Side-Chain Choices in a Minibinder for a CopY Family Transcriptional Repressor

The surface that this binder covers, on a CopY family transcriptional repressor from Bacteroidota, is largely helical, with a hydrophobic middle bordered by charged side chains. The binder is a helical protein of 91 residues. Every structure and effect described here is a prediction, and none rests on a binding measurement.

Target sequence: MERLTRAEEPVMHIIWSKQKVFVKDIIELMPEPKPPYNTISSLVRILESKGLVGHEAYGKTHMYYPKVSKNEYRRSIFSGMMSDYFDGSYESLMSFIVSSKDLSAEEAKKLKDIINKKDHE

Starting binder sequence: SKSREALRFVARTLKKIARARLRFIRENADRLSPDQIYERKQFIKFLNQLVGLVRHLLRSSEADNLTLASIKRSVDAYFASGENDEDAALQ

Folding the sequences together gives this model.
Amino acid sequence: MERLTRAEEPVMHIIWSKQKVFVKDIIELMPEPKPPYNTISSLVRILESKGLVGHEAYGKTHMYYPKVSKNEYRRSIFSGMMSDYFDGSYESLMSFIVSSKDLSAEEAKKLKDIINKKDHE
Amino acid sequence: SKSREALRFVARTLKKIARARLRFIRENADRLSPDQIYERKQFIKFLNQLVGLVRHLLRSSEADNLTLASIKRSVDAYFASGENDEDAALQ
């Protein structure tokens, strides 16, 4: 499942919140200044192509709804990050944490010691 | 137990890393594009989700016998709960 971009995120959150919306409804809920109609319509079409949003025809306009729940999206993105960055590996995750420049040398050593004790358990 | 102490240390360390990365954004907001800030916040959200998962594991008996299956069950349970609000974690 593809991640939401910065532009897509507020639109998708409105769709999750309201469950059934027209593009006009999304625009009304966006903060000022209101984006143009075609900007929001294009973002919604991208969300459809990602499989996150579906539509039903209402005459010449479309009602949009989420195909994937917010929690299903969050779970899928979390699992994808584990897979892409760490091969789903606890060891790879711990190696990343140990190499973080936000840790002191003593904290990094302590984590390495924890990882090494778990290697053969 | 020593396994639970290790998990507590991992959770605290992950939280420390997440807080430091949020502080970097705040201190450097004038030098970061909106897209750079967004992407950095996505990784912080991921780190905070890991903290929440580790803490969820610590409240269960599965912390003493971690397997791939038990981790997957814990991920599912964590996302089904109300404790996964990543927006609140950016406060």

The binder's first helix lies along the target from Met94 to Ile114. Its second runs from target Arg6 and Glu9 across the hydrophobic patch around target Phe78, and its third and fourth meet the region of target Arg74 and Arg75. Each variant is made from, and compared with, the working design, meaning the best sequence so far.

Phe9→Trp, in the binder's first helix, leaves predicted binding essentially unchanged. Phenylalanine rests against target Lys110, Leu111 and Ile114, and the larger indole also reaches Glu107. Elsewhere, binder Ile17 loses touch with target Leu103, and binder Arg21 with target Asp102, which may offset the gain. Phe9 stays.

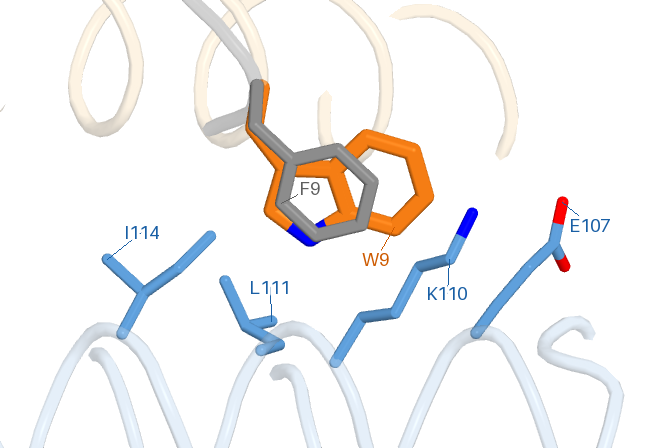
Phe9→Trp, with the old side chain in gray, the new one in orange, and target Glu107, Lys110, Leu111 and Ile114 in blue. The close-ups each come from a single predicted structure, whose polar contacts are dashed; the description keeps to bonds found in a majority of the models.

Tyr38→Phe, in the second helix, comes out ahead in the prediction. Removing the hydroxyl gives up hydrogen bonds to target Glu9 and the Leu4 backbone, while the ring still lies against target Thr5, Arg6 and Glu9. Those bonds perhaps fail to repay the cost of stripping water from the hydroxyl. Farther off, binder Ile17 meets target Ile97, and binder Glu83 gains a backbone hydrogen bond to target Arg74. Phe38 enters the working design.

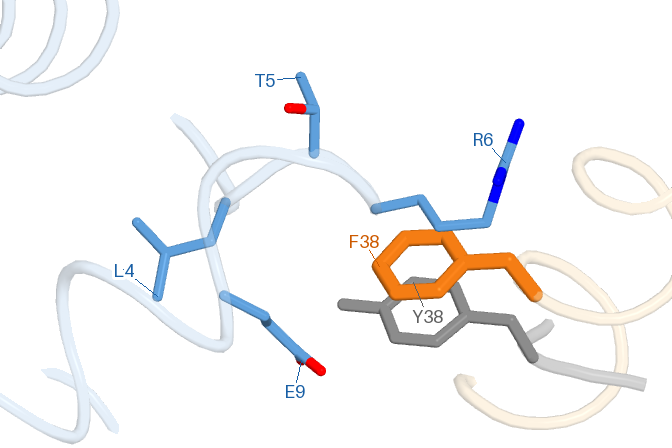
Tyr38→Phe beside target Leu4, Thr5, Arg6 and Glu9.

Phe43→Met + Phe79→Leu, in the second and third helices, is predicted to diminish binding greatly. Binder Phe43 touches target Phe96, while binder Phe79 lies against target Arg74, Arg75 and Phe78 and makes a backbone hydrogen bond to Asn71. Neither replacement keeps a lasting contact, and the binder shifts on the target. Broad rings seem to fill this space better, although the two effects cannot be separated. Both phenylalanines stay.

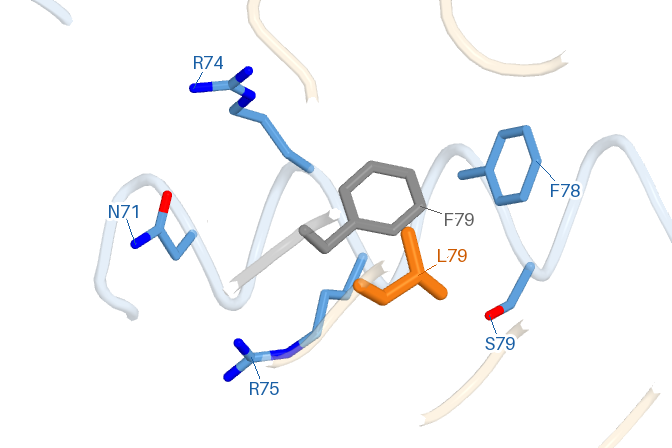
Phe79→Leu with target Asn71, Arg74, Arg75, Phe78 and Ser79.

With Asp35→Leu + Asp76→Leu, in the same two helices, predicted binding is sharply reduced. The aspartates form salt bridges with target Arg6 and Arg75, respectively. Leucine only grazes the former and leans on the latter without balancing its charge. Lost charge pairing is the likely cause, and the variant is set aside.

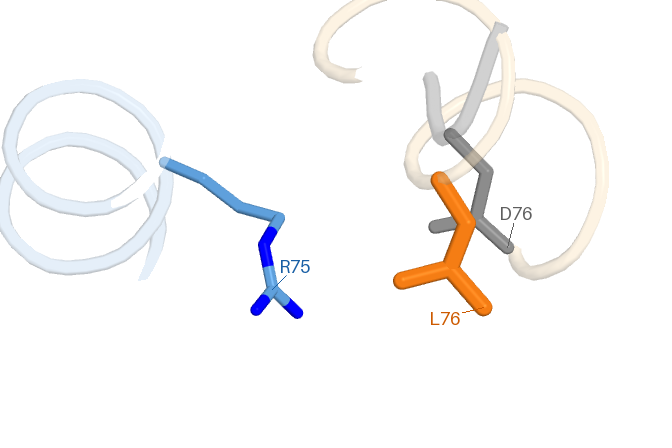
Asp76→Leu next to target Arg75.

Ile17→Tyr + Phe46→Asp comes out far behind in the prediction. In the first helix, tyrosine gains a hydrogen bond to target Ser100 but gives up isoleucine's contacts with target Ile97 and Leu103. In the second, Phe46 sits among target Phe78, Met81, Met82 and Phe86, of which aspartate keeps only Met81. Its new salt bridge to target Arg3 is probably poor compensation for vacating a hydrophobic pocket, but either mutation could contribute. Neither is kept.

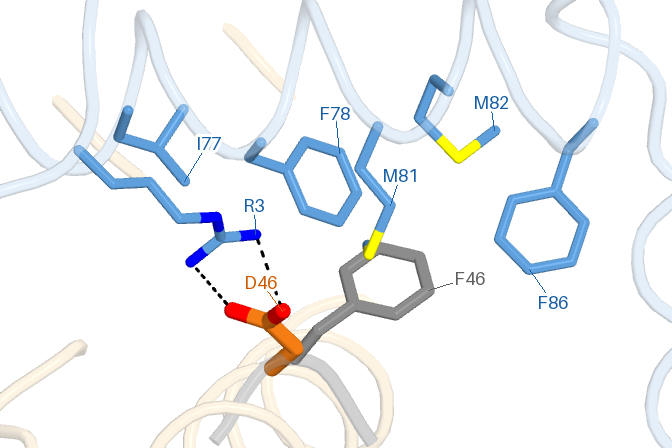
Phe46→Asp with target Arg3, Ile77, Phe78, Met81, Met82 and Phe86.

Lys45→Arg, in the second helix, is predicted to boost binding. Both side chains form a salt bridge with target Glu9, so the contacts alone do not explain the gain. Arginine's flat guanidinium group may meet the carboxylate with better geometry. Arg45 is carried forward.

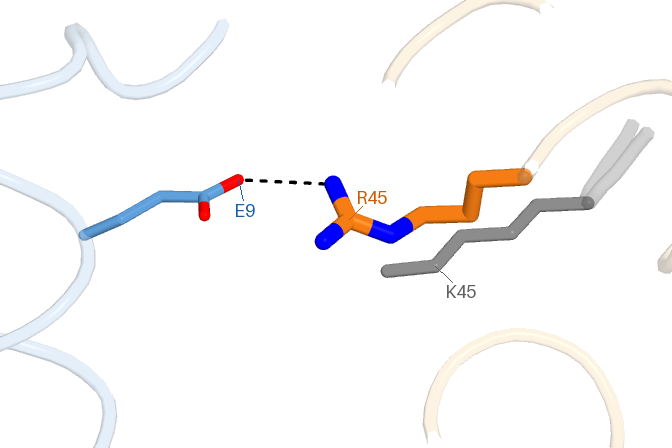
Lys45→Arg opposite target Glu9.

Val75→Ile, in the third helix, comes out about level in the prediction. Valine touches target Arg75, and isoleucine's extra carbon extends the contact to target Phe78. That added reach brings no evident benefit, so the binder keeps Val75.

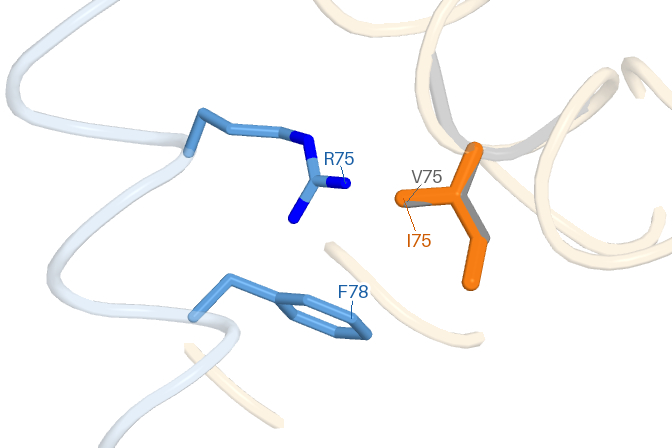
Val75→Ile near target Arg75 and Phe78, with the earlier binder superimposed on the new pose.

For Phe46→Ile + Phe79→Trp, predicted binding is greatly reduced. Isoleucine is hydrophobic, yet within the target pocket it reaches only Met81. Tryptophan preserves the contacts with target Arg74, Arg75 and Phe78 but loses the backbone hydrogen bond to Asn71. An underfilled pocket is a plausible explanation, though the tryptophan may share the blame. The working design stands.

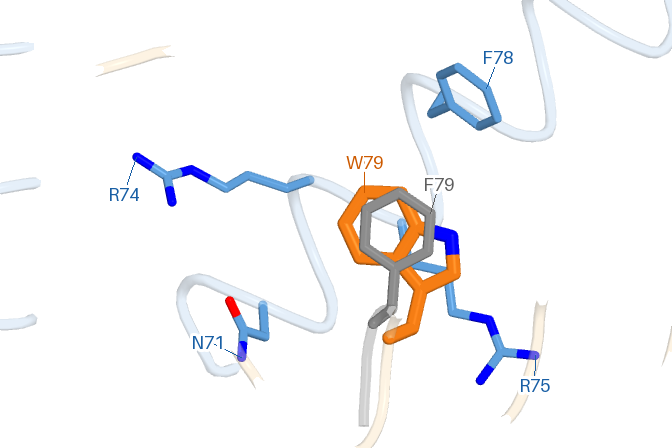
Phe79→Trp with target Asn71, Arg74, Arg75 and Phe78, the earlier binder overlaid on the new pose.

Gln42→Phe + Gln49→Met, both in the second helix, makes no appreciable difference to predicted binding. Binder position 42 stays against target Arg3 and trades a hydrogen bond to target Glu9 for nonpolar contact with Ile77 and Met81. Methionine keeps glutamine's contact with target Phe78 and adds Arg74. The gains and losses may cancel, and both glutamines remain.

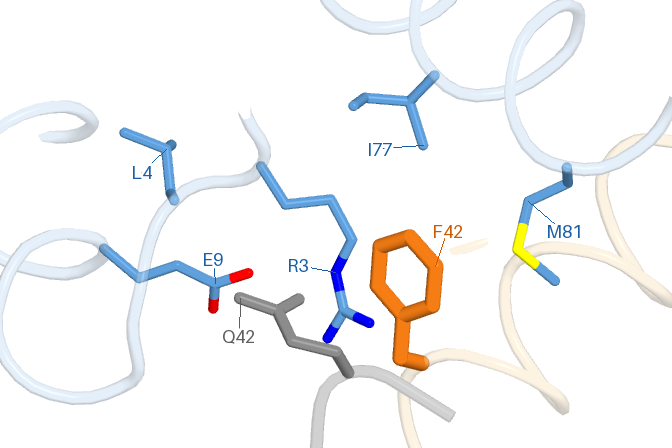
Gln42→Phe among target Arg3, Leu4, Glu9, Ile77 and Met81.

The prediction puts Gln42→His + Phe46→Trp far behind. Histidine hydrogen-bonds to target Arg3 in place of Glu9. Tryptophan retains phenylalanine's pocket contacts, reaches target Leu93 and hydrogen-bonds to the backbone of target Phe78, while binder Glu83 loses its bond to target Arg74. The richer local contacts do not account for so large a loss; the indole may crowd the pocket, or histidine may suit its site poorly. The pair is dropped.

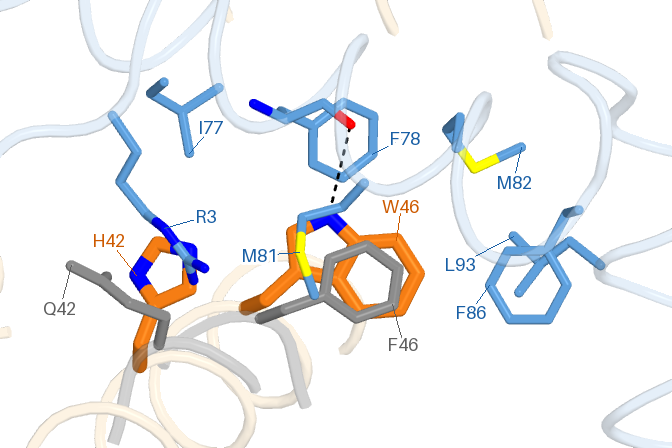
Gln42→His + Phe46→Trp with target Arg3, Ile77, Phe78, Met81, Met82, Phe86 and Leu93.

Asn84→Tyr, in the loop after the third helix, is predicted to diminish binding. Asparagine nestles against target Arg74, whereas tyrosine hardly reaches it, and the backbone hydrogen bond from binder Glu83 to that arginine disappears. The loop may accommodate a bulky ring poorly. Asn84 is retained.

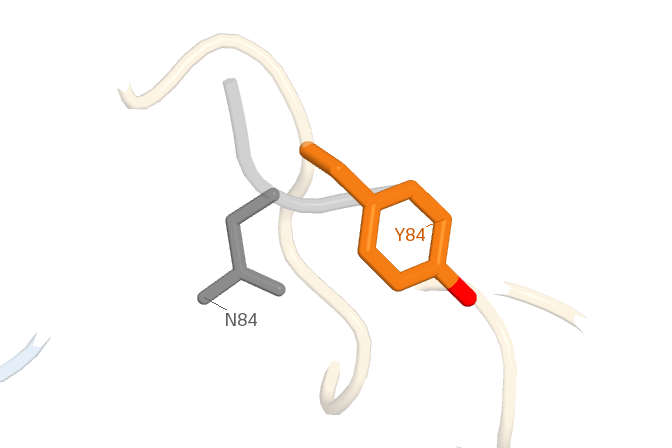
Asn84→Tyr, with the earlier binder overlaid on the new pose and no target residue near enough to draw.

Ala69→Tyr + Val75→Leu, both in the third helix, leaves predicted binding much reduced. Neither alanine nor tyrosine holds a contact with the target. Leucine adds target Phe78 to valine's contact with Arg75, while binder Leu53 loses its own contact with that ring. Either larger side chain might disturb how the binder's helices fit together. Neither is adopted.

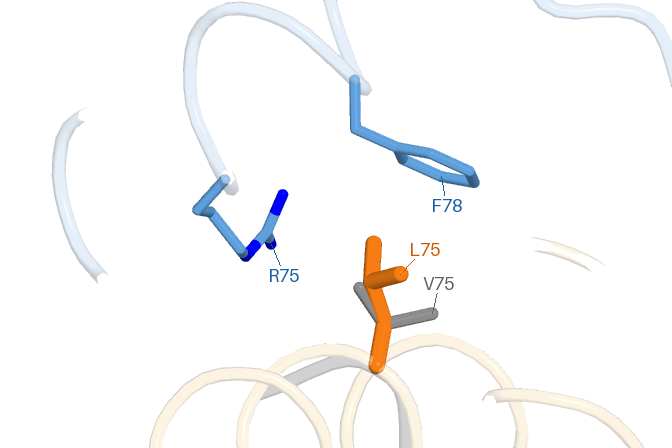
Val75→Leu near target Arg75 and Phe78, with the earlier binder superimposed on the new pose.

Glu86→Asp, in the binder's fourth helix, comes out behind in the prediction. The salt bridge to target Arg74 survives, but the backbone hydrogen bond to that arginine passes from binder Glu83 to Asn84, and binder Arg12 comes near the like charge of target Lys110. The shorter acid may force the loop to adjust. The binder keeps Glu86.

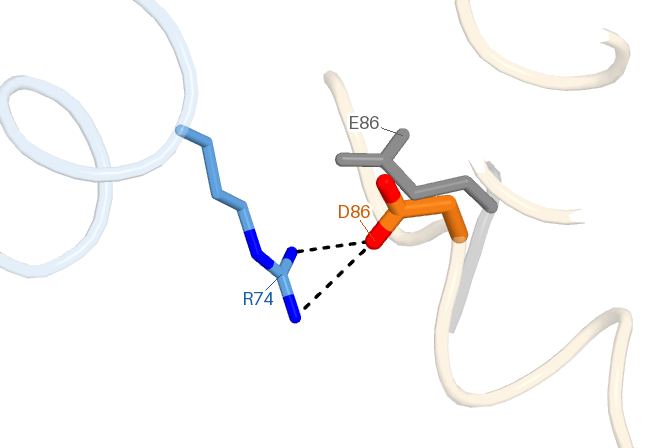
Glu86→Asp beside target Arg74, the earlier binder overlaid on the new pose.

With Leu53→Ile + Lys72→Glu, predicted binding is improved. In the second helix, isoleucine touches target Phe78 as leucine does. In the third, lysine has no stable partner, whereas glutamate forms a salt bridge with target Arg75 and both touches and hydrogen-bonds to target Tyr90. Binder Val75 also reaches target Phe78. The charge reversal offers the readier explanation, though it is not tested alone. Both mutations join the working design.

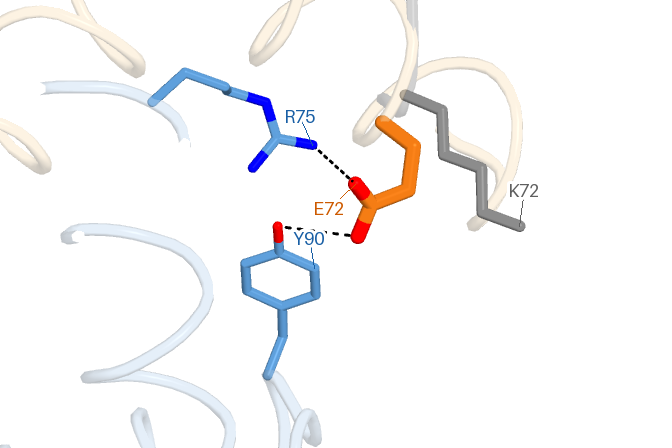
Lys72→Glu with target Arg75 and Tyr90, the earlier binder superimposed on the new pose.

Asn84→Glu leaves predicted binding about where it is. This loop position exchanges its contact with target Arg74 for a salt bridge to target Lys70. The trade appears even, perhaps because surrounding water weakens such ion pairs. Asn84 stays.

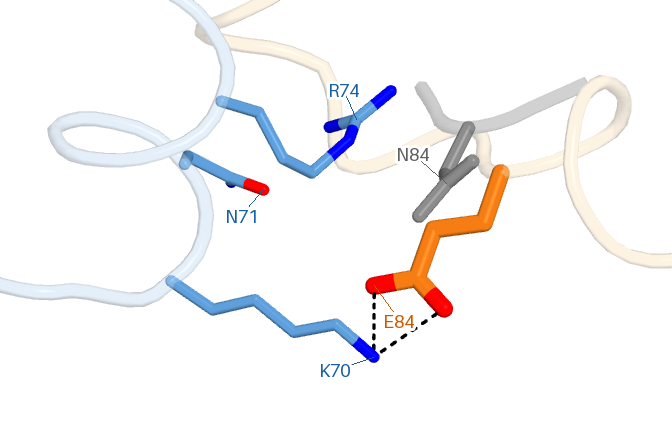
Asn84→Glu near target Lys70, Asn71 and Arg74.

For Phe9→Ala + Lys16→Arg, in the first helix, predicted binding is roughly unchanged. Alanine gives up the ring's contacts with target Lys110, Leu111 and Ile114, merely brushing Leu103 and Glu107. The salt bridge from binder position 16 moves from target Glu107 to Asp102. Binder Ala6 now meets target Leu111, and binder Ile17 meets target Phe96, suggesting that the helix can compensate by resettling. The variant is not carried forward.

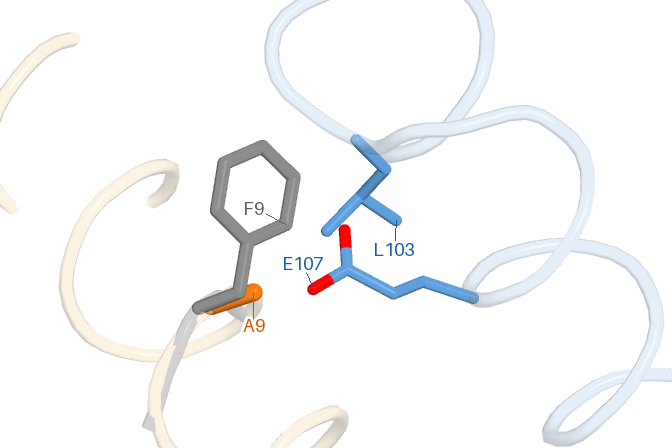
Phe9→Ala with target Leu103 and Glu107, the earlier binder overlaid on the new pose.

The best design overall carries Tyr38→Phe + Lys45→Arg + Leu53→Ile + Lys72→Glu. It comes out far ahead of the starting binder in the prediction, and its interface is modelled with confidence.

Final binder sequence: SKSREALRFVARTLKKIARARLRFIRENADRLSPDQIFERKQFIRFLNQLVGIVRHLLRSSEADNLTLASIERSVDAYFASGENDEDAALQ

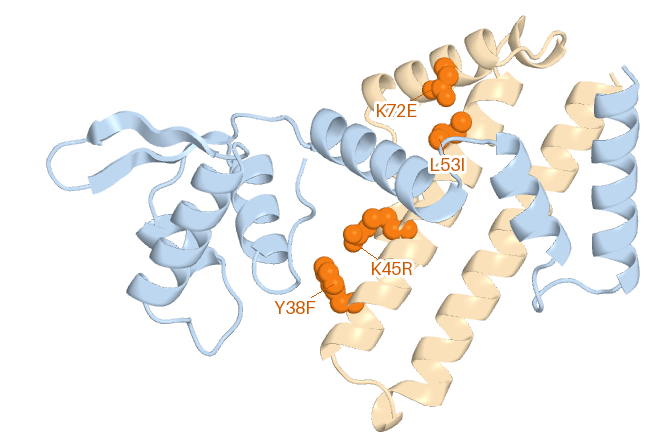
The whole final complex, with the target in pale blue, the binder in pale orange and the side chains that differ from the start as orange spheres.

Against this target, the predictions favor a hydrophobic center with matched charges around it. Binder Phe46 fills the pocket of target Phe78, Met81, Met82 and Phe86, supported by binder Phe43, Leu50, Ile53 and Phe79. Every variant that replaces one of these phenylalanines falls far behind, although each carries two mutations. At the rim, the preferred binder residues are phenylalanine over tyrosine at 38, arginine at 45 facing target Glu9, and acids facing the target's arginines: Asp35 for Arg6, Glu72 and Asp76 for Arg75, and Glu86 for Arg74.

The changes to avoid, by the same predictions, are swapping both of those aspartates for leucine, shortening binder Glu86, placing tyrosine at loop position 84, and combining tyrosine at 69 with leucine at 75. Binder position 9 appears tolerant of both large and small side chains, and extra hydrophobic contact there or at 42, 49 and 75 brings no predicted gain in the variants tried.